# Interface edits in an antibody Fv against a FecR domain-containing protein

The target was a FecR domain-containing protein from Methylobacterium.

Target sequence: MVAALATLAPERQTGAPTPLRIAVGPAWTAVSLAPVRAAPQLHVSGDGAFSLRIDGTRVVRVAPDEGITVGTSYLRSLELRATRPTIVTLAPQRD

Starting Fv, with each chain numbered sequentially: VH: QVQLVQSGAEVKKPGASVKVSCKAFGYTFTDHEIHWVRQAPGQGLEWVGWIDPKSGDTNYAQKFQGRVTMTRDTSISTAYMELSRLRSDDTAVYYCARFSDDKDALDIWGQGTMVTVSS VL: DIQMTQSPSSVSASVGDRVTIACRASESVSKSLNWYQQRPGKAPQLLIYAASTLASGVPSRFSGSGSGTDFTLTINSLQPEDFATYYCQQSRYEPFTFGGGTKLEIK

The two are predicted to dock like this:
């Protein structure tokens, strides 16, 4: 358990939420926003290519070796999709 | 050989509809989105939208929303784009293209289908 | 929508010249910027993806650079078969958008 925590533990400011890892497929998957609560920003990355749909309208494509930072203050919804099975990591961030 | 082969040229009157086909060869059709891009004579490229052949999901540029319908038949590895209520400024070559997630790009293009709308 | 501004709109150059084409996005597209070559009467072909990665079979005289909003396509030692129109295209945000194109004419 300790080794796993050291590997997966967030390296953000004291009190930062644990990064979420979500298995994503070709159907849009809604993300529960509660686990990323207090942090003002969310860094989203994956082990492959994926898409985000922000607030049901804006679609962003994220390349396999990149990420995107999304502001959380007015975020109403976040959905994820990938043509191939992809693990997406959502990491809350302080400014 | 990986390729996309499109249906032949069409001449239409304003107000009509056109349906262009795009048949895939040499790869697993359901593994890649099919995007549609048009090019008016002497002009640049304009993105129309995509269909995911696996799910049938689509997304269209707002300009075409309500006039375009993209479909597919996975049993014959074929995608379709239908554009309704045609007008003279819809005259263009319509390309289908395969989207590669790994490249984040349109890596294989069909030969294009000329659609002429006479005014 | 992301506006893609491409310059110049046309260029005339000699075989062996070095040609540079610029592409600017109205907001950052990170490295999600592609270049396509379209020879007269033909469909576009992917030339460069991810800003700087050559597509399969593309000669090493082609190169791409940039990230964010400013991107460049360079052709070193121009060849007769490079007579074509070149388009940049961002694939970060839908709708995907293309630059206006650069027509390259060989003297």
């Amino acid at each position: 358990m300790v080794a796993a925590l050291a590997t997966l533990a967030p390296e953000r400011q004291t009190g930062a939420p644990t990064p979420l890892r979500i298995a994503v497929g070709p159907a849009w998957t809604a993300v529960s926003l509660a686990p990323v609560r207090a942090a003002p920003q969310l860094h989203v990355s994956g082990d492959g290519a994926f898409s985000l749909r922000i607030d049901g309208t804006r679609v962003v494509r994220v390349a396999p070796d990149e990420g995107i930072t999304v502001g959380t203050s007015y975020l109403r919804s976040l959905e994820l999709r990938a043509t191939r099975p992809t693990i997406v990591t959502l990491a809350p961030q302080r400014d | 050989q990986v390729q996309l082969v499109q249906s032949g040229a069409e001449v239409k009157k304003p107000g009509a509809s056109v349906k262009v086909s795009c048949k895939a060869f040499g790869y697993t059709f359901t593994d890649h989105e099919i995007h549609w891009v048009r090019q008016a004579p002497g002009q640049g490229l304009e993105w129309v939208g995509w269909i995911d052949p696996k799910s049938g999901d689509t997304n269209y540029a707002q300009k075409f929303q309500g006039r375009v319908t993209m479909t597919r038949d996975t049993s014959i590895s074929t995608a379709y784009m239908e554009l309704s209520r045609l007008r003279s400024d819809d005259t263009a070559v319509y390309y289908c293209a395969r989207f590669s997630d790994d490249k984040d790009a349109l890596d294989i293009w069909g030969q294009g289908t000329m659609v002429t709308v006479s005014s | 929508d992301i506006q893609m501004t491409q310059s110049p709109s046309s260029v005339s150059a000699s075989v062996g010249d070095r040609v540079t084409i610029a592409c600017r996005a109205s907001e950052s597209v990170s490295k999600s910027l592609n270049w396509y070559q379209q020879r007269p009467g033909k469909a576009p072909q992917l030339l460069i993806y991810a800003a700087s990665t050559l597509a399969s079979g593309v000669p090493s005289r082609f190169s791409g650079s940039g990230s964010g909003t400013d991107f460049t396509l360079t052709i070193n030692s121009l060849q007769p078969e490079d007579f074509a129109t070149y388009y940049c295209q961002q694939s970060r945000y839908e709708p995907f958008t293309f630059g206006g194109g650069t027509k390259l004419e060989i003297k």

All structures and effects on binding reported here were computed, not measured in an experiment.

## The surroundings of target Arg61, and CDR-H2

Trial 1 changed heavy Phe99 to Tyr in CDR-H3, where the phenylalanine lay against target Arg61. Predicted binding was essentially unchanged, and the starting design remained the baseline, the best design so far on which each edit was made. Tyrosine rested against the same arginine, suggesting that the ring supplied the contact and the hydroxyl added little.

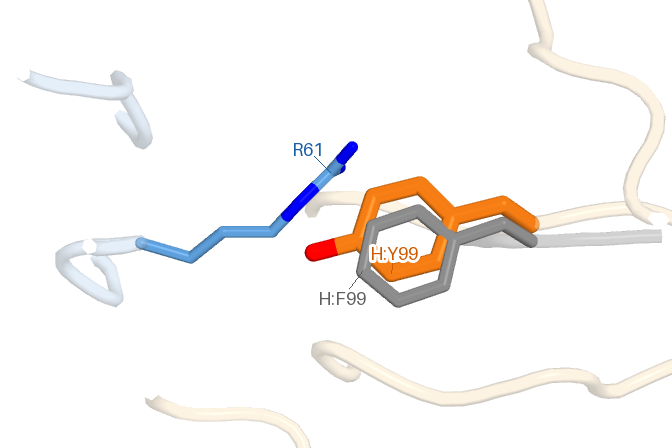
Heavy Phe99 to Tyr beside target Arg61, with the old side chain in gray, the new one in orange and the target in blue. In every panel, a dashed line is a polar contact in that particular model; some don't hold up in repeat predictions, and the text doesn't count them.

Trial 2 changed light Ser91 to Glu, at a CDR-L3 position that only grazed target Arg61. Predicted affinity decreased, and serine was retained. The glutamate also made only marginal contact with Arg61 and formed no salt bridge, while heavy Lys54 came to rest against target Pro26. These contacts did not explain the loss, although a long acidic side chain may have been hard to accommodate here.

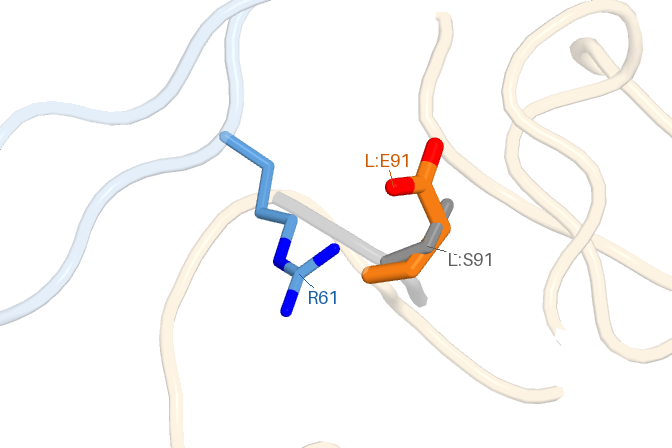
Light Ser91 to Glu, shown with target Arg61.

In trial 3 the edit was heavy Asp57 to Thr, in CDR-H2, where the aspartate had no consistent contact with the target. The modelled interaction became stronger, and this variant became the baseline. Thr57 formed a hydrogen bond to the backbone of target Pro26. Heavy Ser55 did likewise, and both it and heavy Lys54 packed against the proline. Replacing an unpaired charge with a small neutral hydrogen-bond donor probably let the loop settle against this part of the target.

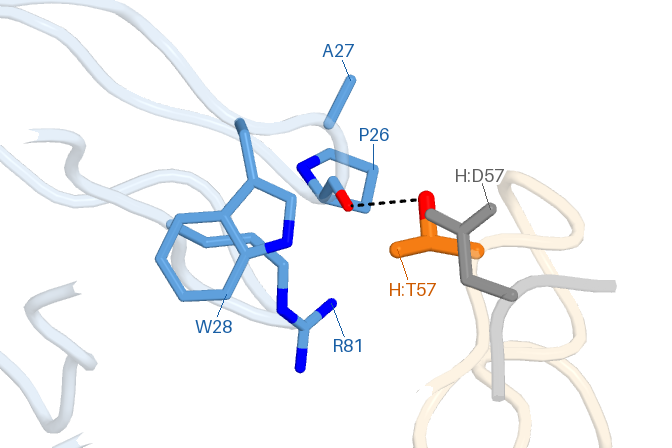
Heavy Asp57 to Thr, with target Pro26, Ala27, Trp28 and Arg81.

## The light-chain loops along target Arg58 to Glu66

Trial 4 changed light Glu94 to Leu in CDR-L3. The glutamate formed a salt bridge with target Arg61, packed against target Val59 and shared a main-chain hydrogen bond with that valine. The result was a large predicted loss, and the edit was dropped. Leucine preserved both interactions with Val59 but could not pair with the arginine, which pointed to the salt bridge as the important contribution of this side chain.

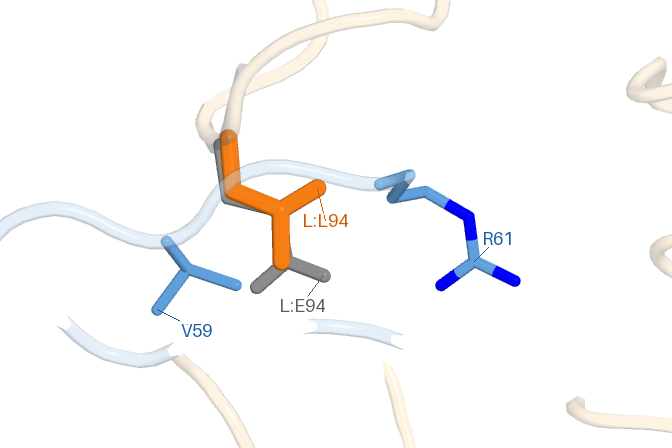
Light Glu94 to Leu, with target Val59 and Arg61.

Trial 5 changed light Glu94 to Tyr, again replacing the partner of target Val59 and Arg61. Predicted affinity decreased sharply, so the baseline stood. Tyrosine kept the Val59 contacts without the salt bridge. Target Arg61 also lost its bridge to heavy Glu33 and paired instead with heavy Asp101 and Asp104. These substitute pairings apparently could not make up for the original arrangement of carboxylates around the arginine.

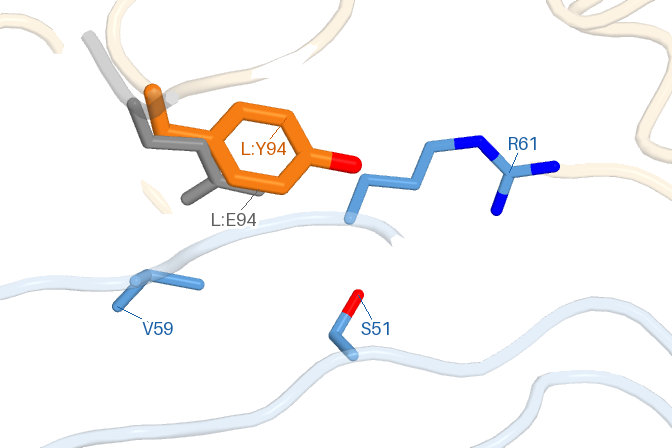
Light Glu94 to Tyr, with target Ser51, Val59 and Arg61.

Trial 6 changed light Arg92 to Leu. This CDR-L3 arginine lay against target Val60 and formed a salt bridge with target Glu66, and both its main chain and its side chain hydrogen-bonded to the backbone of target Arg61. The modelled interaction became much weaker, and arginine was kept. Leucine retained only the Val60 packing and the main-chain bond, and light Ser30 also lost its hydrogen bond to Glu66. The position therefore seemed to need the charge and hydrogen-bond donors of the guanidinium group as well as a hydrocarbon stem.

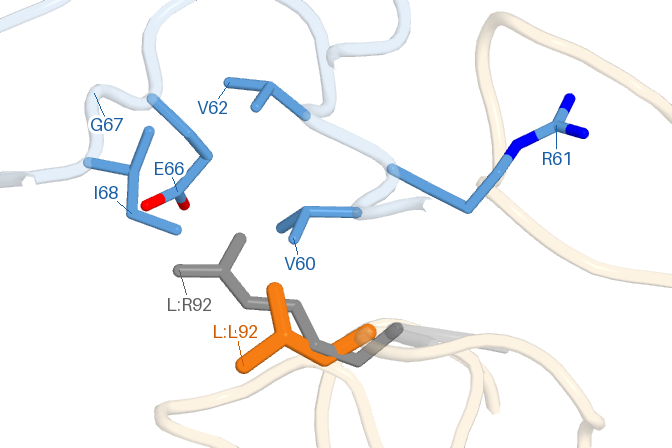
Light Arg92 to Leu, with target Val60, Arg61, Val62, Glu66, Gly67 and Ile68.

In trial 7 the edit was light Glu27 to Gln, at a CDR-L1 residue that formed a salt bridge with target Arg58. Predicted binding stayed about the same, and the edit was not carried forward. Glutamine made no lasting target contact, and light Tyr93 no longer packed against Arg58. This ion pair appeared to be worth far less than the one at light Glu94, perhaps because water could readily replace it.

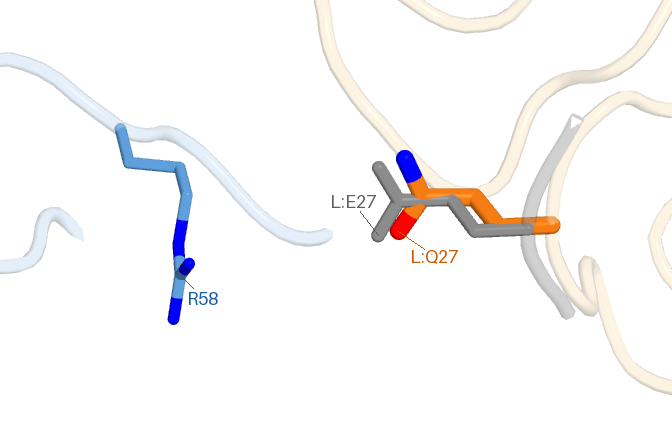
Light Glu27 to Gln, shown with target Arg58.

Trial 8 changed light Ser91 to Asp, returning to the serine at the fringe of target Arg61. There was no appreciable predicted gain or loss, and the baseline kept serine. Aspartate likewise scarcely reached the arginine. Because it was tolerated where glutamate was not, the penalty in trial 2 more likely reflected side-chain length or placement than negative charge alone.

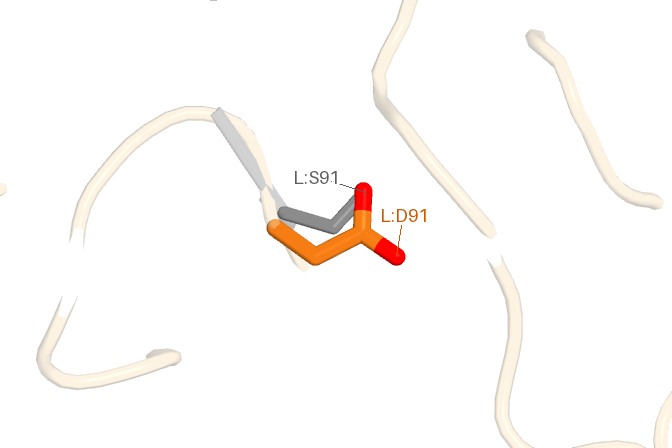
Light Ser91 to Asp, with no target residue near enough to be drawn.

## CDR-H2 and CDR-L1

Trial 9 changed heavy Asp52 to Leu in CDR-H2, where the aspartate formed a salt bridge with target Arg81. Predicted binding was improved, and Leu52 joined heavy Thr57 in the baseline. Leucine gave up the bridge and packed against target Thr83, while heavy Ser55 lost its hydrogen bond to the backbone of target Pro26. A carboxylate pays a price for shedding water at an interface, and heavy Glu33 already offered Arg81 an acidic partner. Nonpolar packing may thus have been worth more here than an additional ion pair.

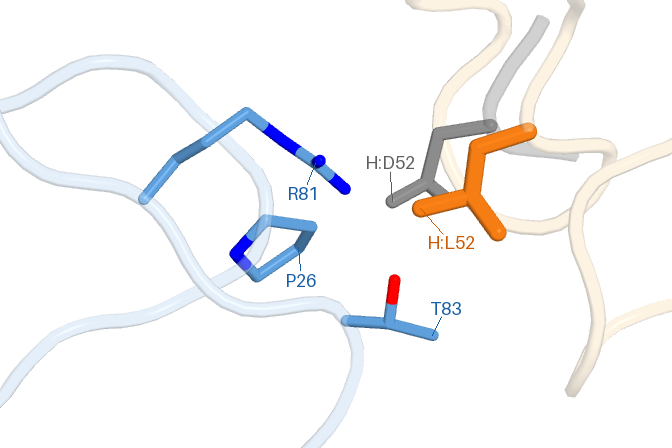
Heavy Asp52 to Leu, with target Pro26, Arg81 and Thr83.

Trial 10 changed light Ser30 to Thr in CDR-L1. In the model of this baseline, the serine only brushed target Glu66. Predicted affinity held roughly level, and the edit was set aside. Threonine made the same glancing contact, so its added methyl group seemed neither to find a packing partner nor to cause crowding.

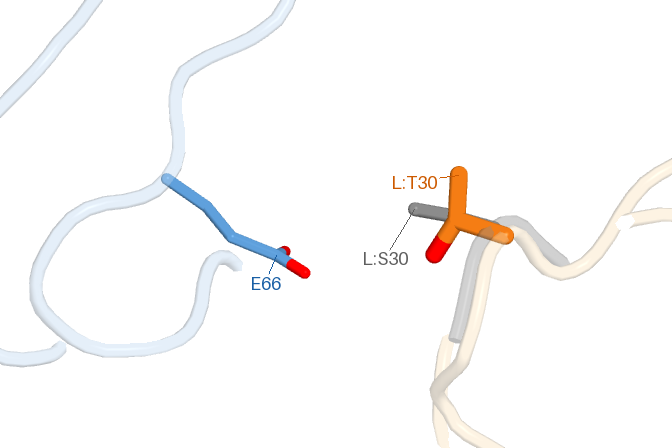
Light Ser30 to Thr, shown with target Glu66.

In trial 11 the edit was heavy Lys54 to Arg, at a CDR-H2 position in faint contact with target Pro26 and Thr83. The modelled interaction was about as strong as before, and lysine stayed. Arginine found no stable partner on the target. With so little contact to lose, the choice between these basic side chains probably mattered little.

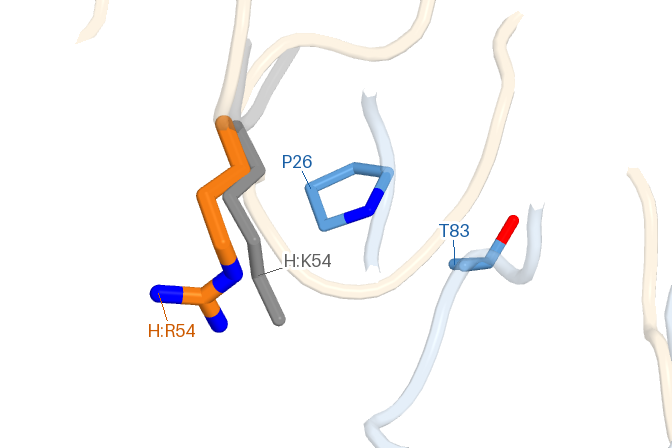
Heavy Lys54 to Arg, with target Pro26 and Thr83.

## CDR-H3 and CDR-L3 around target Arg61

Trial 12 changed heavy Phe99 to Trp, enlarging the ring that lay against target Arg61. Predicted binding was effectively unchanged, and the baseline kept phenylalanine. Tryptophan maintained the arginine contact, while heavy Ser55 ceased to pack against target Pro26. Taken with trial 1, this suggested that any of the three aromatic side chains could provide a suitable surface for Arg61, with no benefit from extra size.

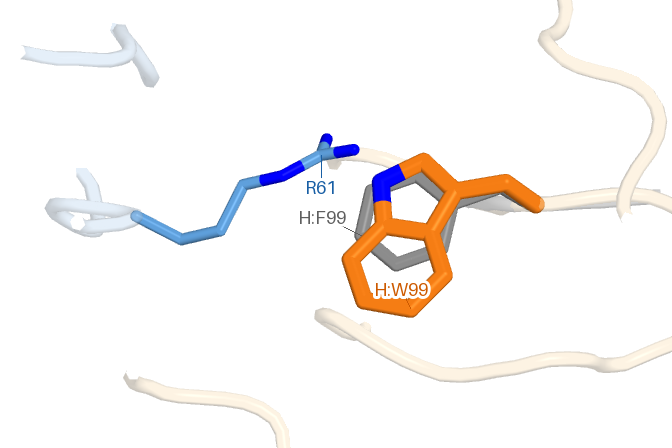
Heavy Phe99 to Trp, shown with target Arg61.

Trial 13 changed light Glu94 to Trp, replacing the residue that lay along target Val59 and paired with target Arg61. This edit was expected to reduce affinity greatly and was not adopted. Tryptophan kept the Val59 contacts and packed against Arg61, but the salt bridge was gone. As with tyrosine, Arg61 exchanged heavy Glu33 for heavy Asp101 and Asp104. Heavy Leu52 also gained contact with target Pro26. All three replacements of light Glu94 had removed the carboxylate, and neither aliphatic nor aromatic packing appeared able to stand in for it.

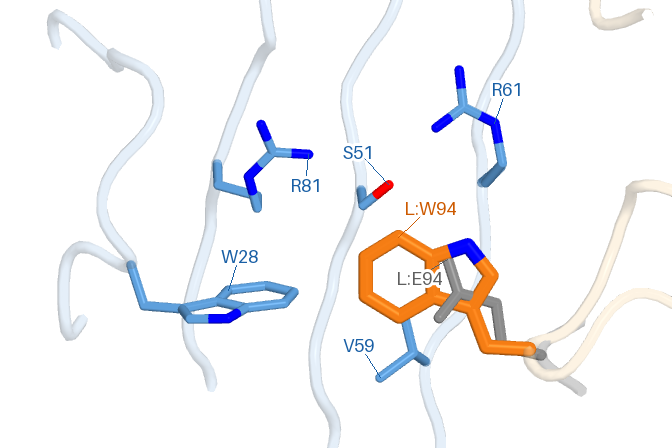
Light Glu94 to Trp, with target Trp28, Ser51, Val59, Arg61 and Arg81.

Trial 14 changed heavy Asp104 to Gln in CDR-H3, where the aspartate made only slight contact with target Arg61. Predicted affinity increased, and Gln104 was added to the baseline. Glutamine packed against target Ala63. Light Arg92 gained a hydrogen bond to the backbone of target Gly67 and contact with target Ile68, both also seen in the starting model, while heavy Ser55 lost its packing against target Pro26. The longer, neutral side chain plausibly helped by reaching Ala63 and removing a poorly paired charge, although these effects could not be separated.

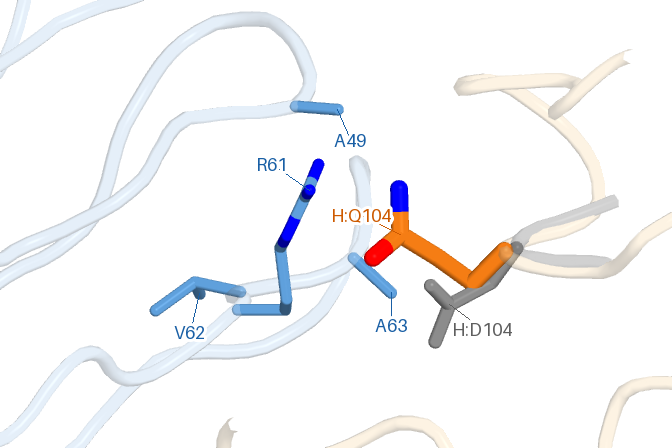
Heavy Asp104 to Gln, with target Ala49, Arg61, Val62 and Ala63.

In trial 15 the edit was heavy Asp101 to Glu. This CDR-H3 aspartate sat against target Ala49 and hydrogen-bonded to target Thr83. Predicted binding showed no clear change, leaving the baseline as it was. Glutamate kept the hydrogen bond, packed against Thr83 in place of Ala49 and formed a salt bridge with target Arg61. That arginine already had light Glu94 and heavy Glu33 as partners, so another acid may have had little to add.

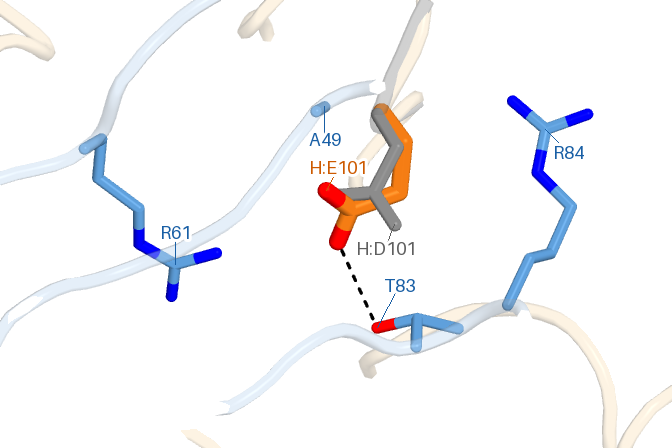
Heavy Asp101 to Glu, with target Ala49, Arg61, Thr83 and Arg84.

## The interface as a whole

The best design overall was that of trial 14, which combined heavy Asp57 to Thr, heavy Asp52 to Leu and heavy Asp104 to Gln with the original light chain. Its predicted binding was greatly improved over the start, and its interface was modelled with confidence.

Final Fv: VH: QVQLVQSGAEVKKPGASVKVSCKAFGYTFTDHEIHWVRQAPGQGLEWVGWILPKSGTTNYAQKFQGRVTMTRDTSISTAYMELSRLRSDDTAVYYCARFSDDKQALDIWGQGTMVTVSS VL: DIQMTQSPSSVSASVGDRVTIACRASESVSKSLNWYQQRPGKAPQLLIYAASTLASGVPSRFSGSGSGTDFTLTINSLQPEDFATYYCQQSRYEPFTFGGGTKLEIK

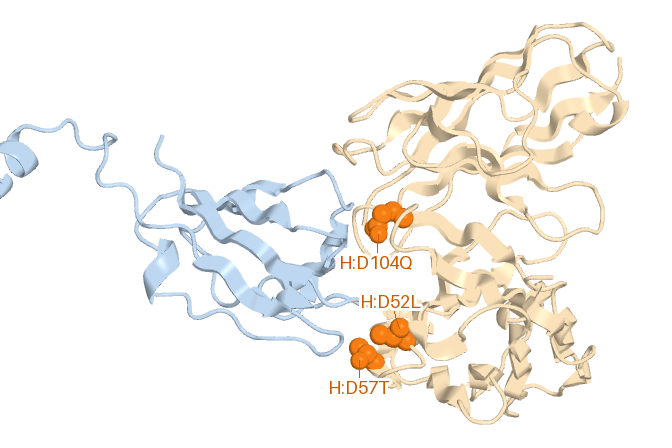
The whole final complex, with the target in pale blue, the Fv in pale orange and the side chains that differ from the start as orange spheres.

The predictions favored a binder whose CDR-L3 paired its main chain with the target strand at Val59 and Arg61 and supplied two well-placed charges. These were glutamate at light 94, for target Arg61, and arginine at light 92, for target Glu66 and the nearby backbone. Every replacement tried at either position brought a large predicted loss. At heavy 99, phenylalanine, tyrosine and tryptophan served about equally against target Arg61.

Other contacts in the final model were never edited, so their weight remained unknown. Heavy Glu33 bridged target Arg61 and Arg81, and heavy Asp102 paired with target Arg84. Among the aromatic residues, heavy Trp50 lay against target Arg81, light Tyr93 against target Arg58 and Val60, and light Phe96 against target Arg61.

Although the site was rich in arginine, the predictions did not favor acidity in general, and each gain came from replacing an aspartate with a neutral residue. They preferred nonpolar leucine at heavy 52 against target Thr83, glutamine at heavy 104 against target Ala63, and threonine at heavy 57, whose hydrogen bond to target Pro26 was nevertheless not a steady feature of the final model. Conservative edits at light 27, light 30, heavy 54 and heavy 101 made little difference. The predictions argued against trading the charges at light 92 and 94 for hydrophobic bulk, against glutamate at light 91, and against assuming that every salt bridge was worth keeping.